# Refining a nanobody against a PqqD family protein

The target is a PqqD family protein from Bacillaceae.

Target sequence: MAIKINKHIIFHEEKNESMLINFVDNYMIGLDQVSTLIWKELMKDRDEIEIINYLAEKYQEDKKLLYKDVKEFLNDLEQAGVIKK

Starting nanobody, numbered sequentially rather than by an antibody scheme: QVQLVESGGGSVQAGGSLRLSCAASGTIRSLQSMGWFRQAPGKEREGVAALSTRRTREYYADSVKGRFTVSLDNAKNTVYLQMNSLKPEDTALYYCAASNSSIISFDKPELYDYWGQGTQVTVSA

The predicted pose of the binder on its target:
């Protein structure tokens, strides 16, 4: 389903690595290269399956590994209150 | 199960330096972030510095930027905290923390799965 991003989250990118900052609750989430790509697809209103398919095809990545990475990342973001599913 | 063991604490005069180590053992392949927290008497535990095991970027609390450096030796599964230009305000019990998650937090210690027992750092005027 549609994933909603917490309005207090700021995305900051540096050298294809980035972080998310919650400016109200004062925490941050560092993103590696893969997590940054996942986040950028989230900002385009893509759902979990669309993100997996897109990244797997574009980067010729193993869908099983990418599925695991995307699922874990989105679950971690939800637990931290960054997104709602 | 992961065990974290800090070392390197001690007493120094203001302006001095200390290097803390945090060795991780056990089922450490699941760890994705490590960091340092500190707690002075009567204060809440606060994050000081953190990094991920796969990222090239370190994160620091404003109060320690330019003075502290966190680093990781992946081969030894050890995180270091180099503390320079120490101030009396840095006196605290320093804890190593680690998480199975890639998320880094300075003010939500509940997001970290594993904790060491702490090592005391005392900075005298």
């Amino acid at each position: 389903m549609a994933i909603k991003i917490n309005k207090h989250i700021i995305f900051h990118e540096e050298k294809n690595e980035s972080m998310l900052i919650n400016f109200v609750d004062n925490y941050m989430i560092g993103l590696d290269q893969v997590s940054t790509l996942i986040w950028k697809e989230l900002m385009k209103d893509r759902d979990e399956i669309e993100i997996i398919n897109y990244l797997a095809e574009k980067y010729q990545e193993d869908k099983k590994l990418l599925y695991k990475d995307v699922k874990e990342f989105l679950n971690d973001l939800e637990q931290a209150g960054v997104i709602k599913k | 199960q992961v065990q974290l063991v800090e070392s390197g604490g001690g007493s120094v005069q203001a302006g001095g330096s200390l290097r803390l180590s945090c060795a991780a053992s056990g089922t450490i392949r699941s760890l994705q972030s490590m960091g340092w927290f500190r707690q002075a008497p009567g204060k809440e535990r606060e994050g000081v510095a953190a990094l991920s095991t796969r990222r090239t970027r370190e994160y620091y609390a404003d109060s320690v930027k330019g003075r502290f450096t966190v680093s990781l030796d992946n081969a030894k599964n050890t995180v270091y905290l180099q503390m320079n230009s120490l101030k009396p305000e840095d006196t605290a019990l320093y804890y190593c923390a680690a998480s199975n998650s890639s998320i880094i937090s300075f003010d939500k210690p509940e997001l970290y799965d594993y904790w060491g027992q702490g090592t005391q750092v005392t900075v005298s005027a």

All structures and binding effects described here are computed predictions that only experiments could confirm.

## 1. S102N

The S102N swap in the binder's CDR3 is predicted to reduce affinity. It replaces a small hydroxyl side chain with a larger amide. Neither design has a reliable position on the target, so contacts cannot explain the difference. The starting design remains the baseline.

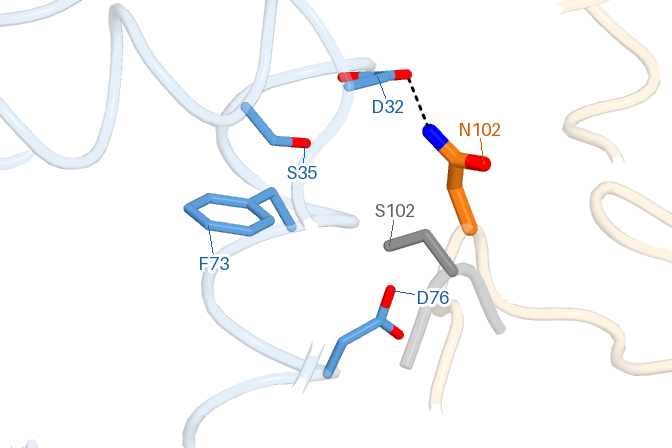
S102N near target Asp32, Ser35, Phe73 and Asp76, with the old side chain in gray, the new one in orange and target residues in blue. Throughout, dashed lines are the polar contacts of just the one model drawn; some don't hold up in repeat predictions, and the text doesn't count them.

## 2. F106Y

F106Y gives a worse predicted binder. The swap adds a hydroxyl to an aromatic ring in CDR3, making it longer and more polar. The complex is uncertain both before and after, which leaves the cause open, and Phe106 stays.

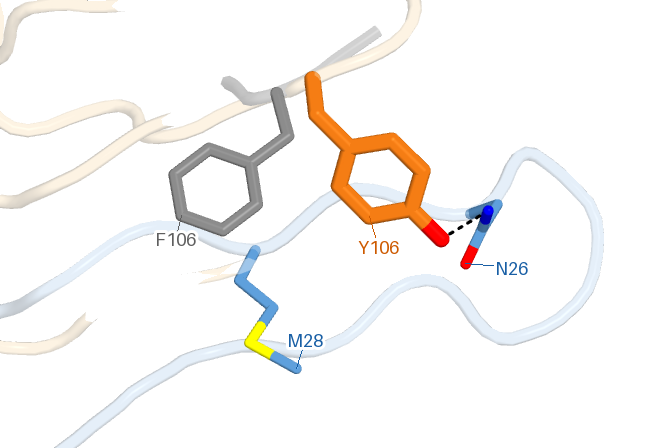
F106Y with target Asn26 and Met28.

## 3. I103L

The computed effect of I103L on binding is positive. The nanobody now takes a credible position, with Leu103 of CDR3 resting against target Ile29 and the helix residues Phe73, Asp76 and Leu77.

Leucine is the same size as isoleucine but branches farther from the backbone, which may fit this largely hydrophobic patch better. There are no dependable Ile103 contacts to compare. I103L is carried forward as the new baseline.

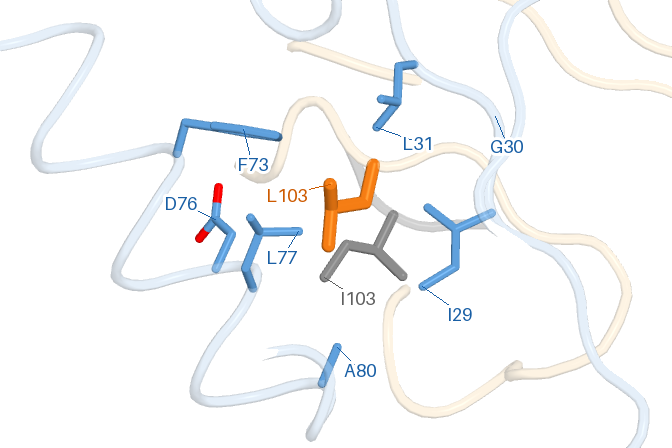
I103L among target Ile29, Phe73, Asp76 and Leu77.

## 4. L111M

L111M is predicted to reduce affinity sharply. In the baseline, Leu111 of CDR3 lies against target Ile29 and Ala80, whereas the variant has no well-defined placement. Methionine is also hydrophobic, but its flexible, unbranched chain may cover these residues less snugly. Leu111 is kept.

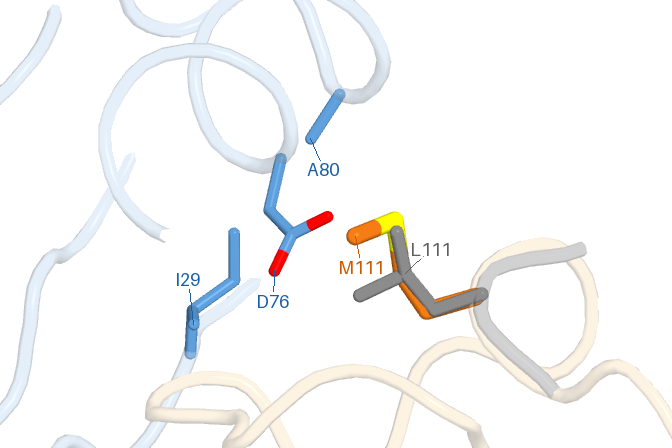
L111M laid onto the baseline pose, with target Ile29, Asp76 and Ala80.

## 5. S52N

S52N yields a worse binder in the prediction. Ser52 of CDR2 only grazes target Asp32, yet asparagine leaves the binding arrangement uncertain. The amide may need more room, although so faint a contact explains little. The baseline stands.

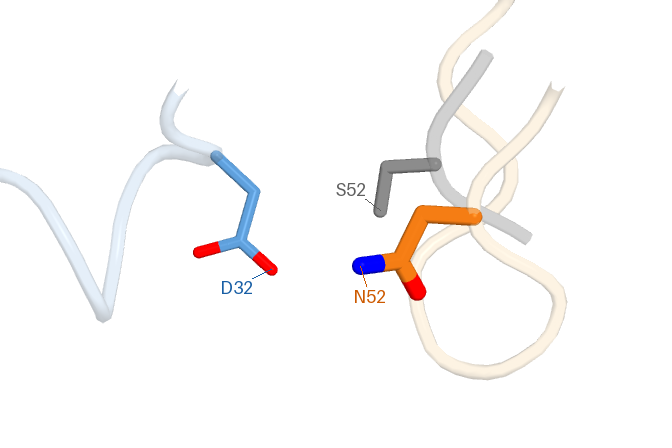
S52N beside target Asp32.

## 6. S101Q

The predicted effect of S101Q on binding is negative. Ser101 of CDR3 sits against target Asp76 and hydrogen-bonds to it, while the variant cannot be placed with confidence. Glutamine can also donate a hydrogen bond, but it may overshoot a partner that serine already reaches. Serine stays.

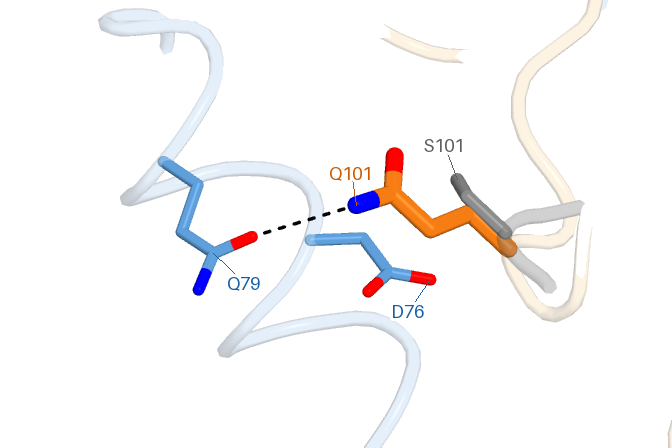
S101Q with target Asp76 and Gln79.

## 7. S102Q

S102Q causes a large drop in modelled affinity. Binder Ser102 lightly brushes target Gly30, Asp32, Ser35, Phe73 and Asp76, and no reliable complex emerges with glutamine. Since asparagine also fares poorly in the starting design, this spot may have room only for a small residue. The swap is discarded.

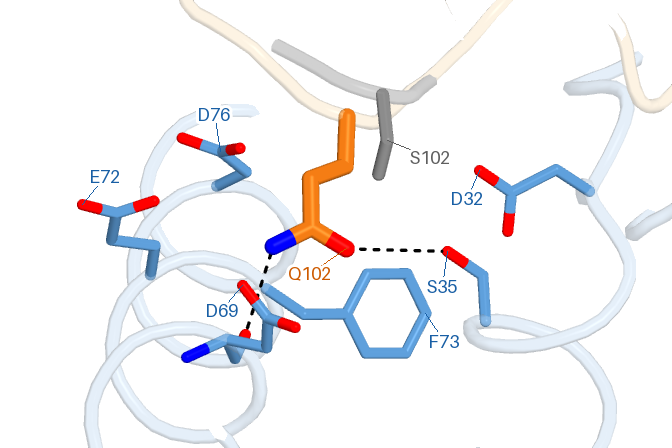
S102Q among target Asp32, Ser35, Phe73 and Asp76.

## 8. D107G

D107G makes a far worse predicted binder. Asp107 of CDR3 leans on target Tyr27 and hydrogen-bonds to the backbone of Met28, both in a strand. Glycine removes the side chain and frees the loop to move, either of which could explain why the variant's position becomes unclear. Asp107 is retained.

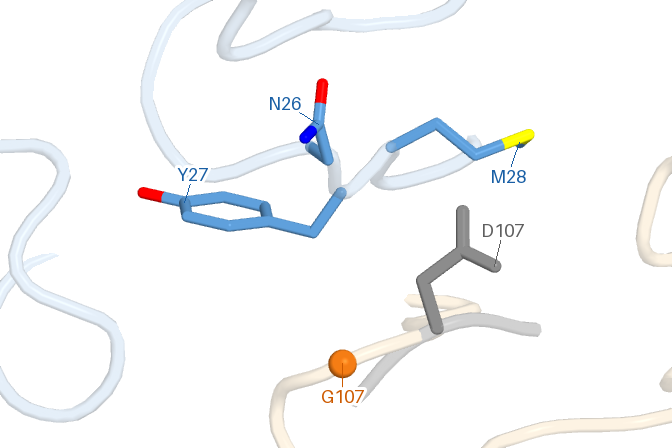
D107G beside target Asn26, Tyr27 and Met28.

## 9. S105I

The modelled effect of S105I on binding is negative. Ser105 of CDR3 hydrogen-bonds to the backbone of target Met28. Isoleucine's bulkier side chain cannot form such a bond, a plausible reason why this variant lacks a settled placement. The baseline is unchanged.

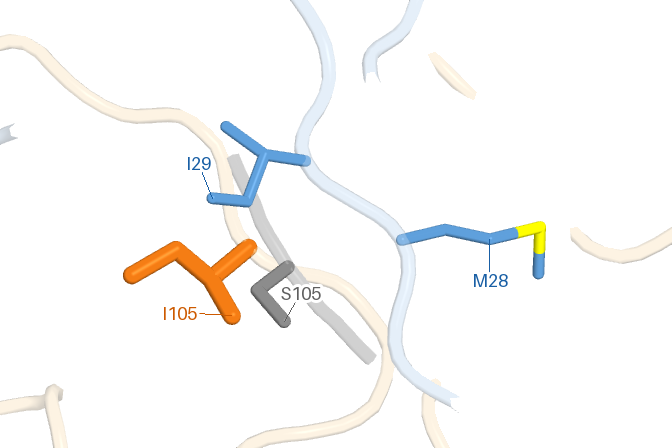
S105I with target Met28 and Ile29.

## 10. S101R

S101R is expected to weaken binding greatly. Arginine might seem a natural partner for target Asp76, but the close hydrogen bond from binder Ser101 gives way to an uncertain complex. As with glutamine, length is the likely problem: an opposite charge helps only when the geometry suits it. Ser101 remains.

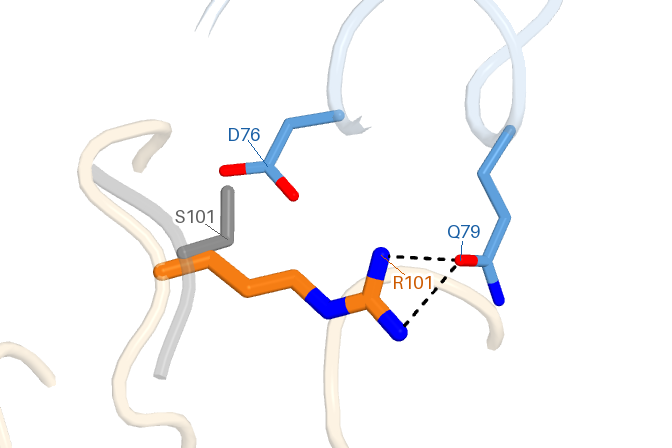
S101R near target Asp76 and Gln79.

## 11. L103W

L103W gives a much worse binder by computation. Binder Leu103 nestles among target Ile29, Phe73, Asp76 and Leu77, and tryptophan finds no convincing equivalent. Its rigid double ring is probably too large for the patch, despite being hydrophobic. Leucine is kept.

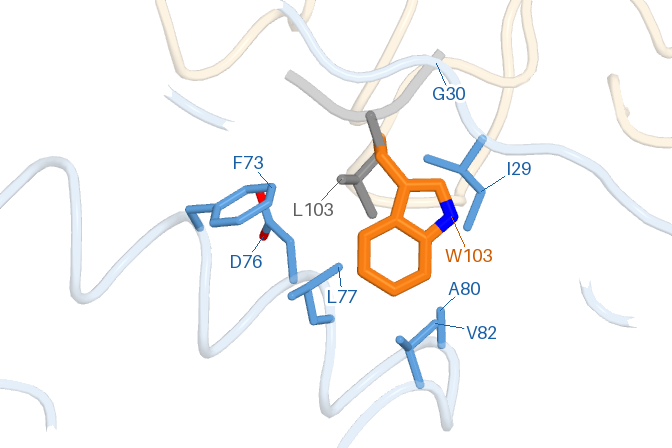
L103W among target Ile29, Phe73, Leu77 and Val82.

## 12. I104M

The predicted effect of I104M on binding is strongly negative. Ile104 of CDR3 lies against target Gly30, and their backbones share a hydrogen bond. Methionine has the same backbone groups, yet the complex becomes ill-defined. Isoleucine's branching near the backbone may favor the extended shape that presents this bond. Ile104 stays.

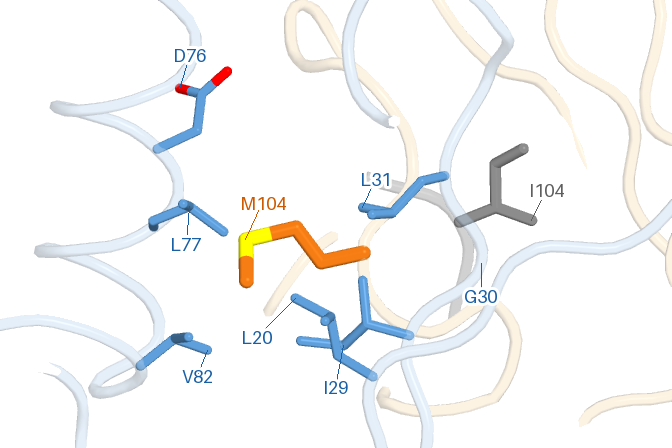
I104M laid onto the baseline pose, with target Leu20, Ile29, Gly30 and Leu31.

## 13. I104S

I104S greatly reduces computed affinity and is not adopted. With serine in the binder, the contact and backbone bond to target Gly30 can no longer be assigned reliably. A small polar residue and a long hydrophobic one both fare badly here, suggesting that isoleucine's particular shape matters.

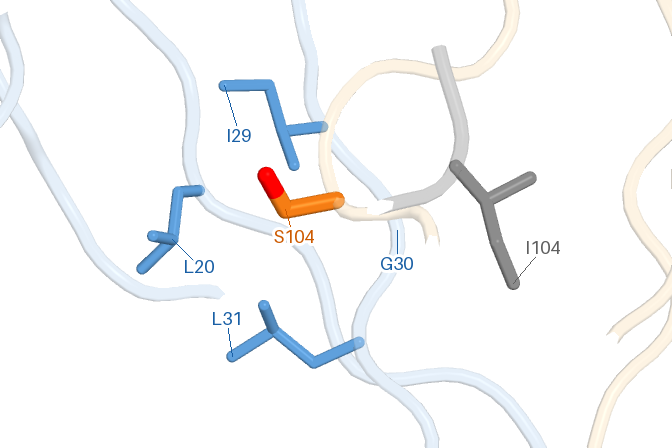
I104S overlaid on the baseline pose, near target Leu20, Ile29, Gly30 and Leu31.

## 14. S101Y

S101Y produces a far worse predicted binder. Tyrosine keeps a hydroxyl but holds it much farther out than binder Ser101 does when bonding to target Asp76, and the variant has no trustworthy placement. Glutamine, arginine and tyrosine together point to a size limit. The baseline keeps serine.

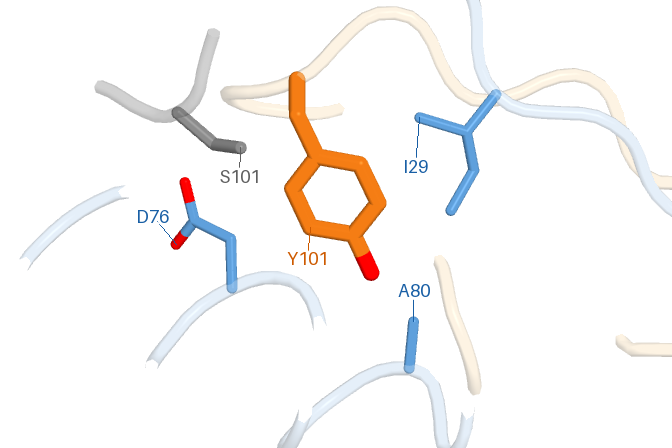
S101Y with target Ile29, Asp76 and Ala80.

## 15. Y59H

The computed effect of Y59H on binding is strongly negative. Tyr59 of CDR2 contacts target Glu17 and Gly30 and hydrogen-bonds to the backbones of Ser18 and Leu31. With histidine, the nanobody's position is in doubt, perhaps because the shorter side chain cannot span these partners. Tyr59 is retained.

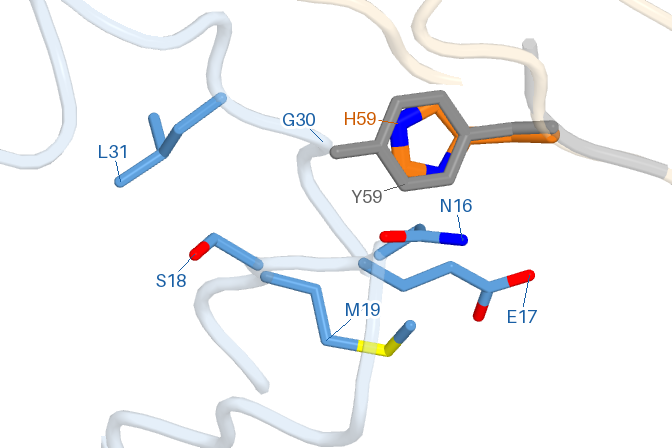
Y59H among target Glu17, Ser18, Gly30 and Leu31.

## 16. L103P

L103P is predicted to lower affinity steeply. The fit of binder Leu103 against target Ile29, Phe73, Asp76 and Leu77 gives way to an unresolved interface. Proline has less reach and constrains the backbone, so it may also disturb the bond between neighboring Ile104 and target Gly30. The swap is dropped.

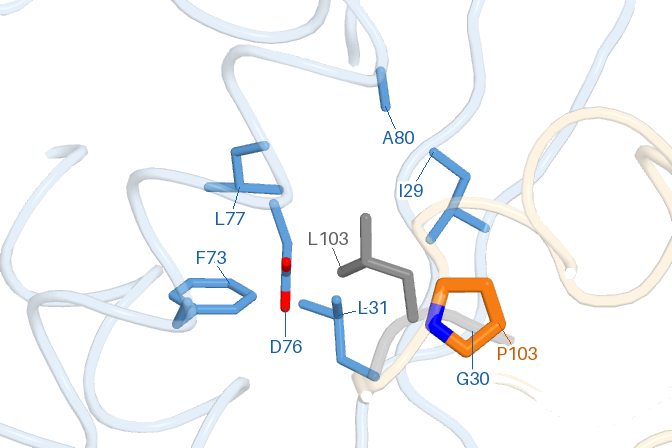
L103P laid onto the baseline pose, with target Ile29, Gly30, Phe73 and Leu77.

## 17. L103V

L103V is modelled as a worse binder, with no secure placement on the target. Valine is shorter than leucine and may fall short of target Phe73 and Leu77. It also branches close to the backbone, like the original isoleucine. Leucine seems to offer the best size and shape among those tried, and it stays.

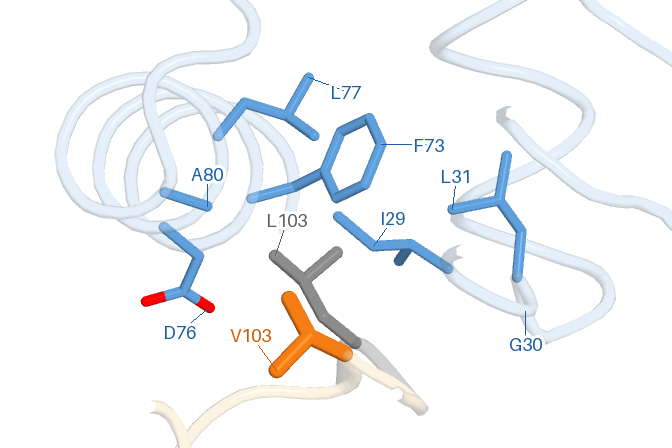
L103V overlaid on the baseline pose, near target Ile29, Phe73, Asp76 and Leu77.

## 18. F106V

The predicted effect of F106V on binding is strongly positive. Binder Phe106 only skims target Met28, and Val106 makes no consistent target contact, so the site's own contacts do not explain the gain.

The changes appear elsewhere. Binder Arg57 gains a salt bridge to target Glu17, while binder Ser105 and Lys108 settle against target Ile29. In exchange, Arg57 loses its hydrogen bond to the backbone of target Leu31 and its contact with Asp32, and binder Arg55 leaves target Val34.

A smaller residue may let CDR3 seat itself better, which would also fit the poorer result with tyrosine. F106V joins I103L in the new baseline.

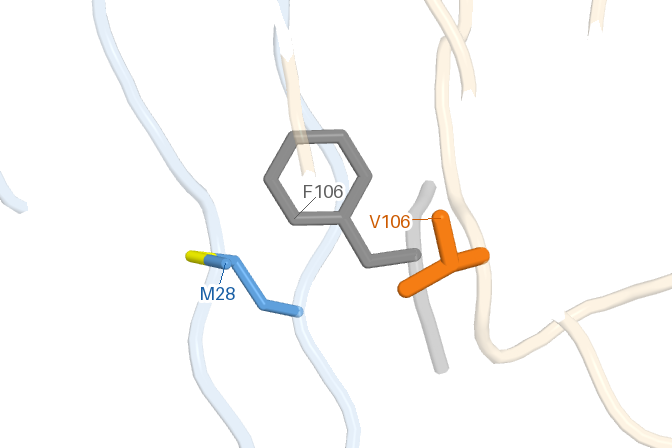
F106V beside target Met28.

## 19. S105I

On the baseline carrying Val106, S105I is predicted to reduce affinity sharply. Binder Ser105 hydrogen-bonds to the backbone of target Met28 and rests against Ile29, whereas Ile105 makes only glancing contact with Met28.

The nanobody also shifts. Its Arg55 gains contact and a salt bridge with target Asp32, and its Arg57 bonds to the backbone of target Asn16. However, Arg57 loses its salt bridge to target Glu17, and binder Ser101 and Ser102 lose their hydrogen bonds to target Asp76 and Ser35, respectively. Isoleucine fares worse on both baselines, suggesting that the small hydroxyl side chain helps align the loop. Ser105 is kept.

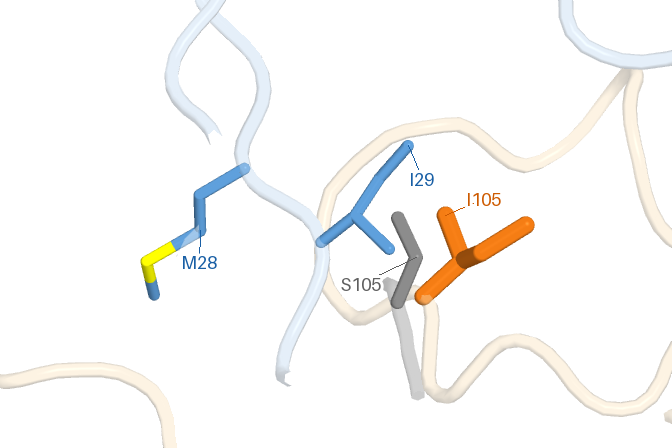
S105I near target Met28 and Ile29.

## What the predictions favor

The best design carries I103L and F106V. It is predicted to bind far better than the start, and its interface is modelled with moderate confidence.

Final sequence: QVQLVESGGGSVQAGGSLRLSCAASGTIRSLQSMGWFRQAPGKEREGVAALSTRRTREYYADSVKGRFTVSLDNAKNTVYLQMNSLKPEDTALYYCAASNSSLISVDKPELYDYWGQGTQVTVSA

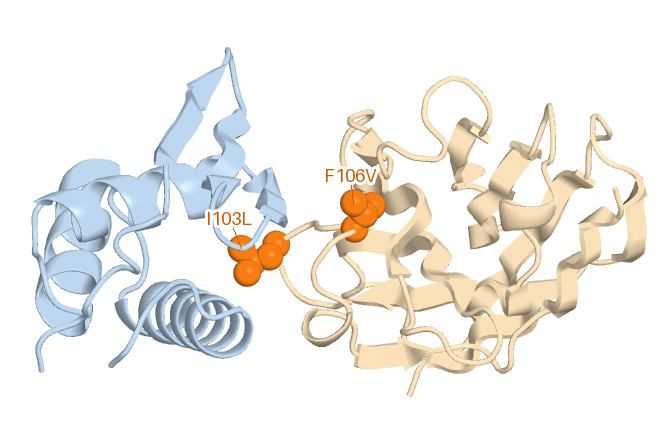
The final complex, with the target in pale blue, the binder in pale orange and the side chains changed by I103L and F106V as orange spheres.

The predictions favor a CDR3 that fits both the target strand around Ile29 and the helix around Asp76. Binder position 103 links them, with leucine meeting target Ile29, Phe73, Asp76 and Leu77. Along the strand, binder Ile104 pairs its backbone with target Gly30, while the short polar Ser105 and Asp107 bond to the backbone of target Met28. Small serines suit binder positions 101 and 102, where they hydrogen-bond to target Asp76 and Ser35.

Around this core, the binder's positively charged Arg55 and Arg57 pair with target Glu17, and its aromatic Tyr59 covers target Met28 and Gly30. Binder Lys108 lies along target Tyr27, Ile29 and Ala80, the backbone of binder Glu110 bonds to target Gln79, and binder Leu111 rests against target Asp76. The roles of the arginines, Lys108 and Glu110 are inferred from contacts alone, as none is swapped.

At binder position 106, the predictions prefer compact valine to an aromatic ring, even without steady target contact. They argue against larger residues at 52, 101 and 102, against isoleucine at 105 and glycine at 107, and against bulkier, shorter or differently branched residues at 103. Even seemingly mild swaps, such as methionine at 104 or 111 and histidine at 59, carry a large predicted cost.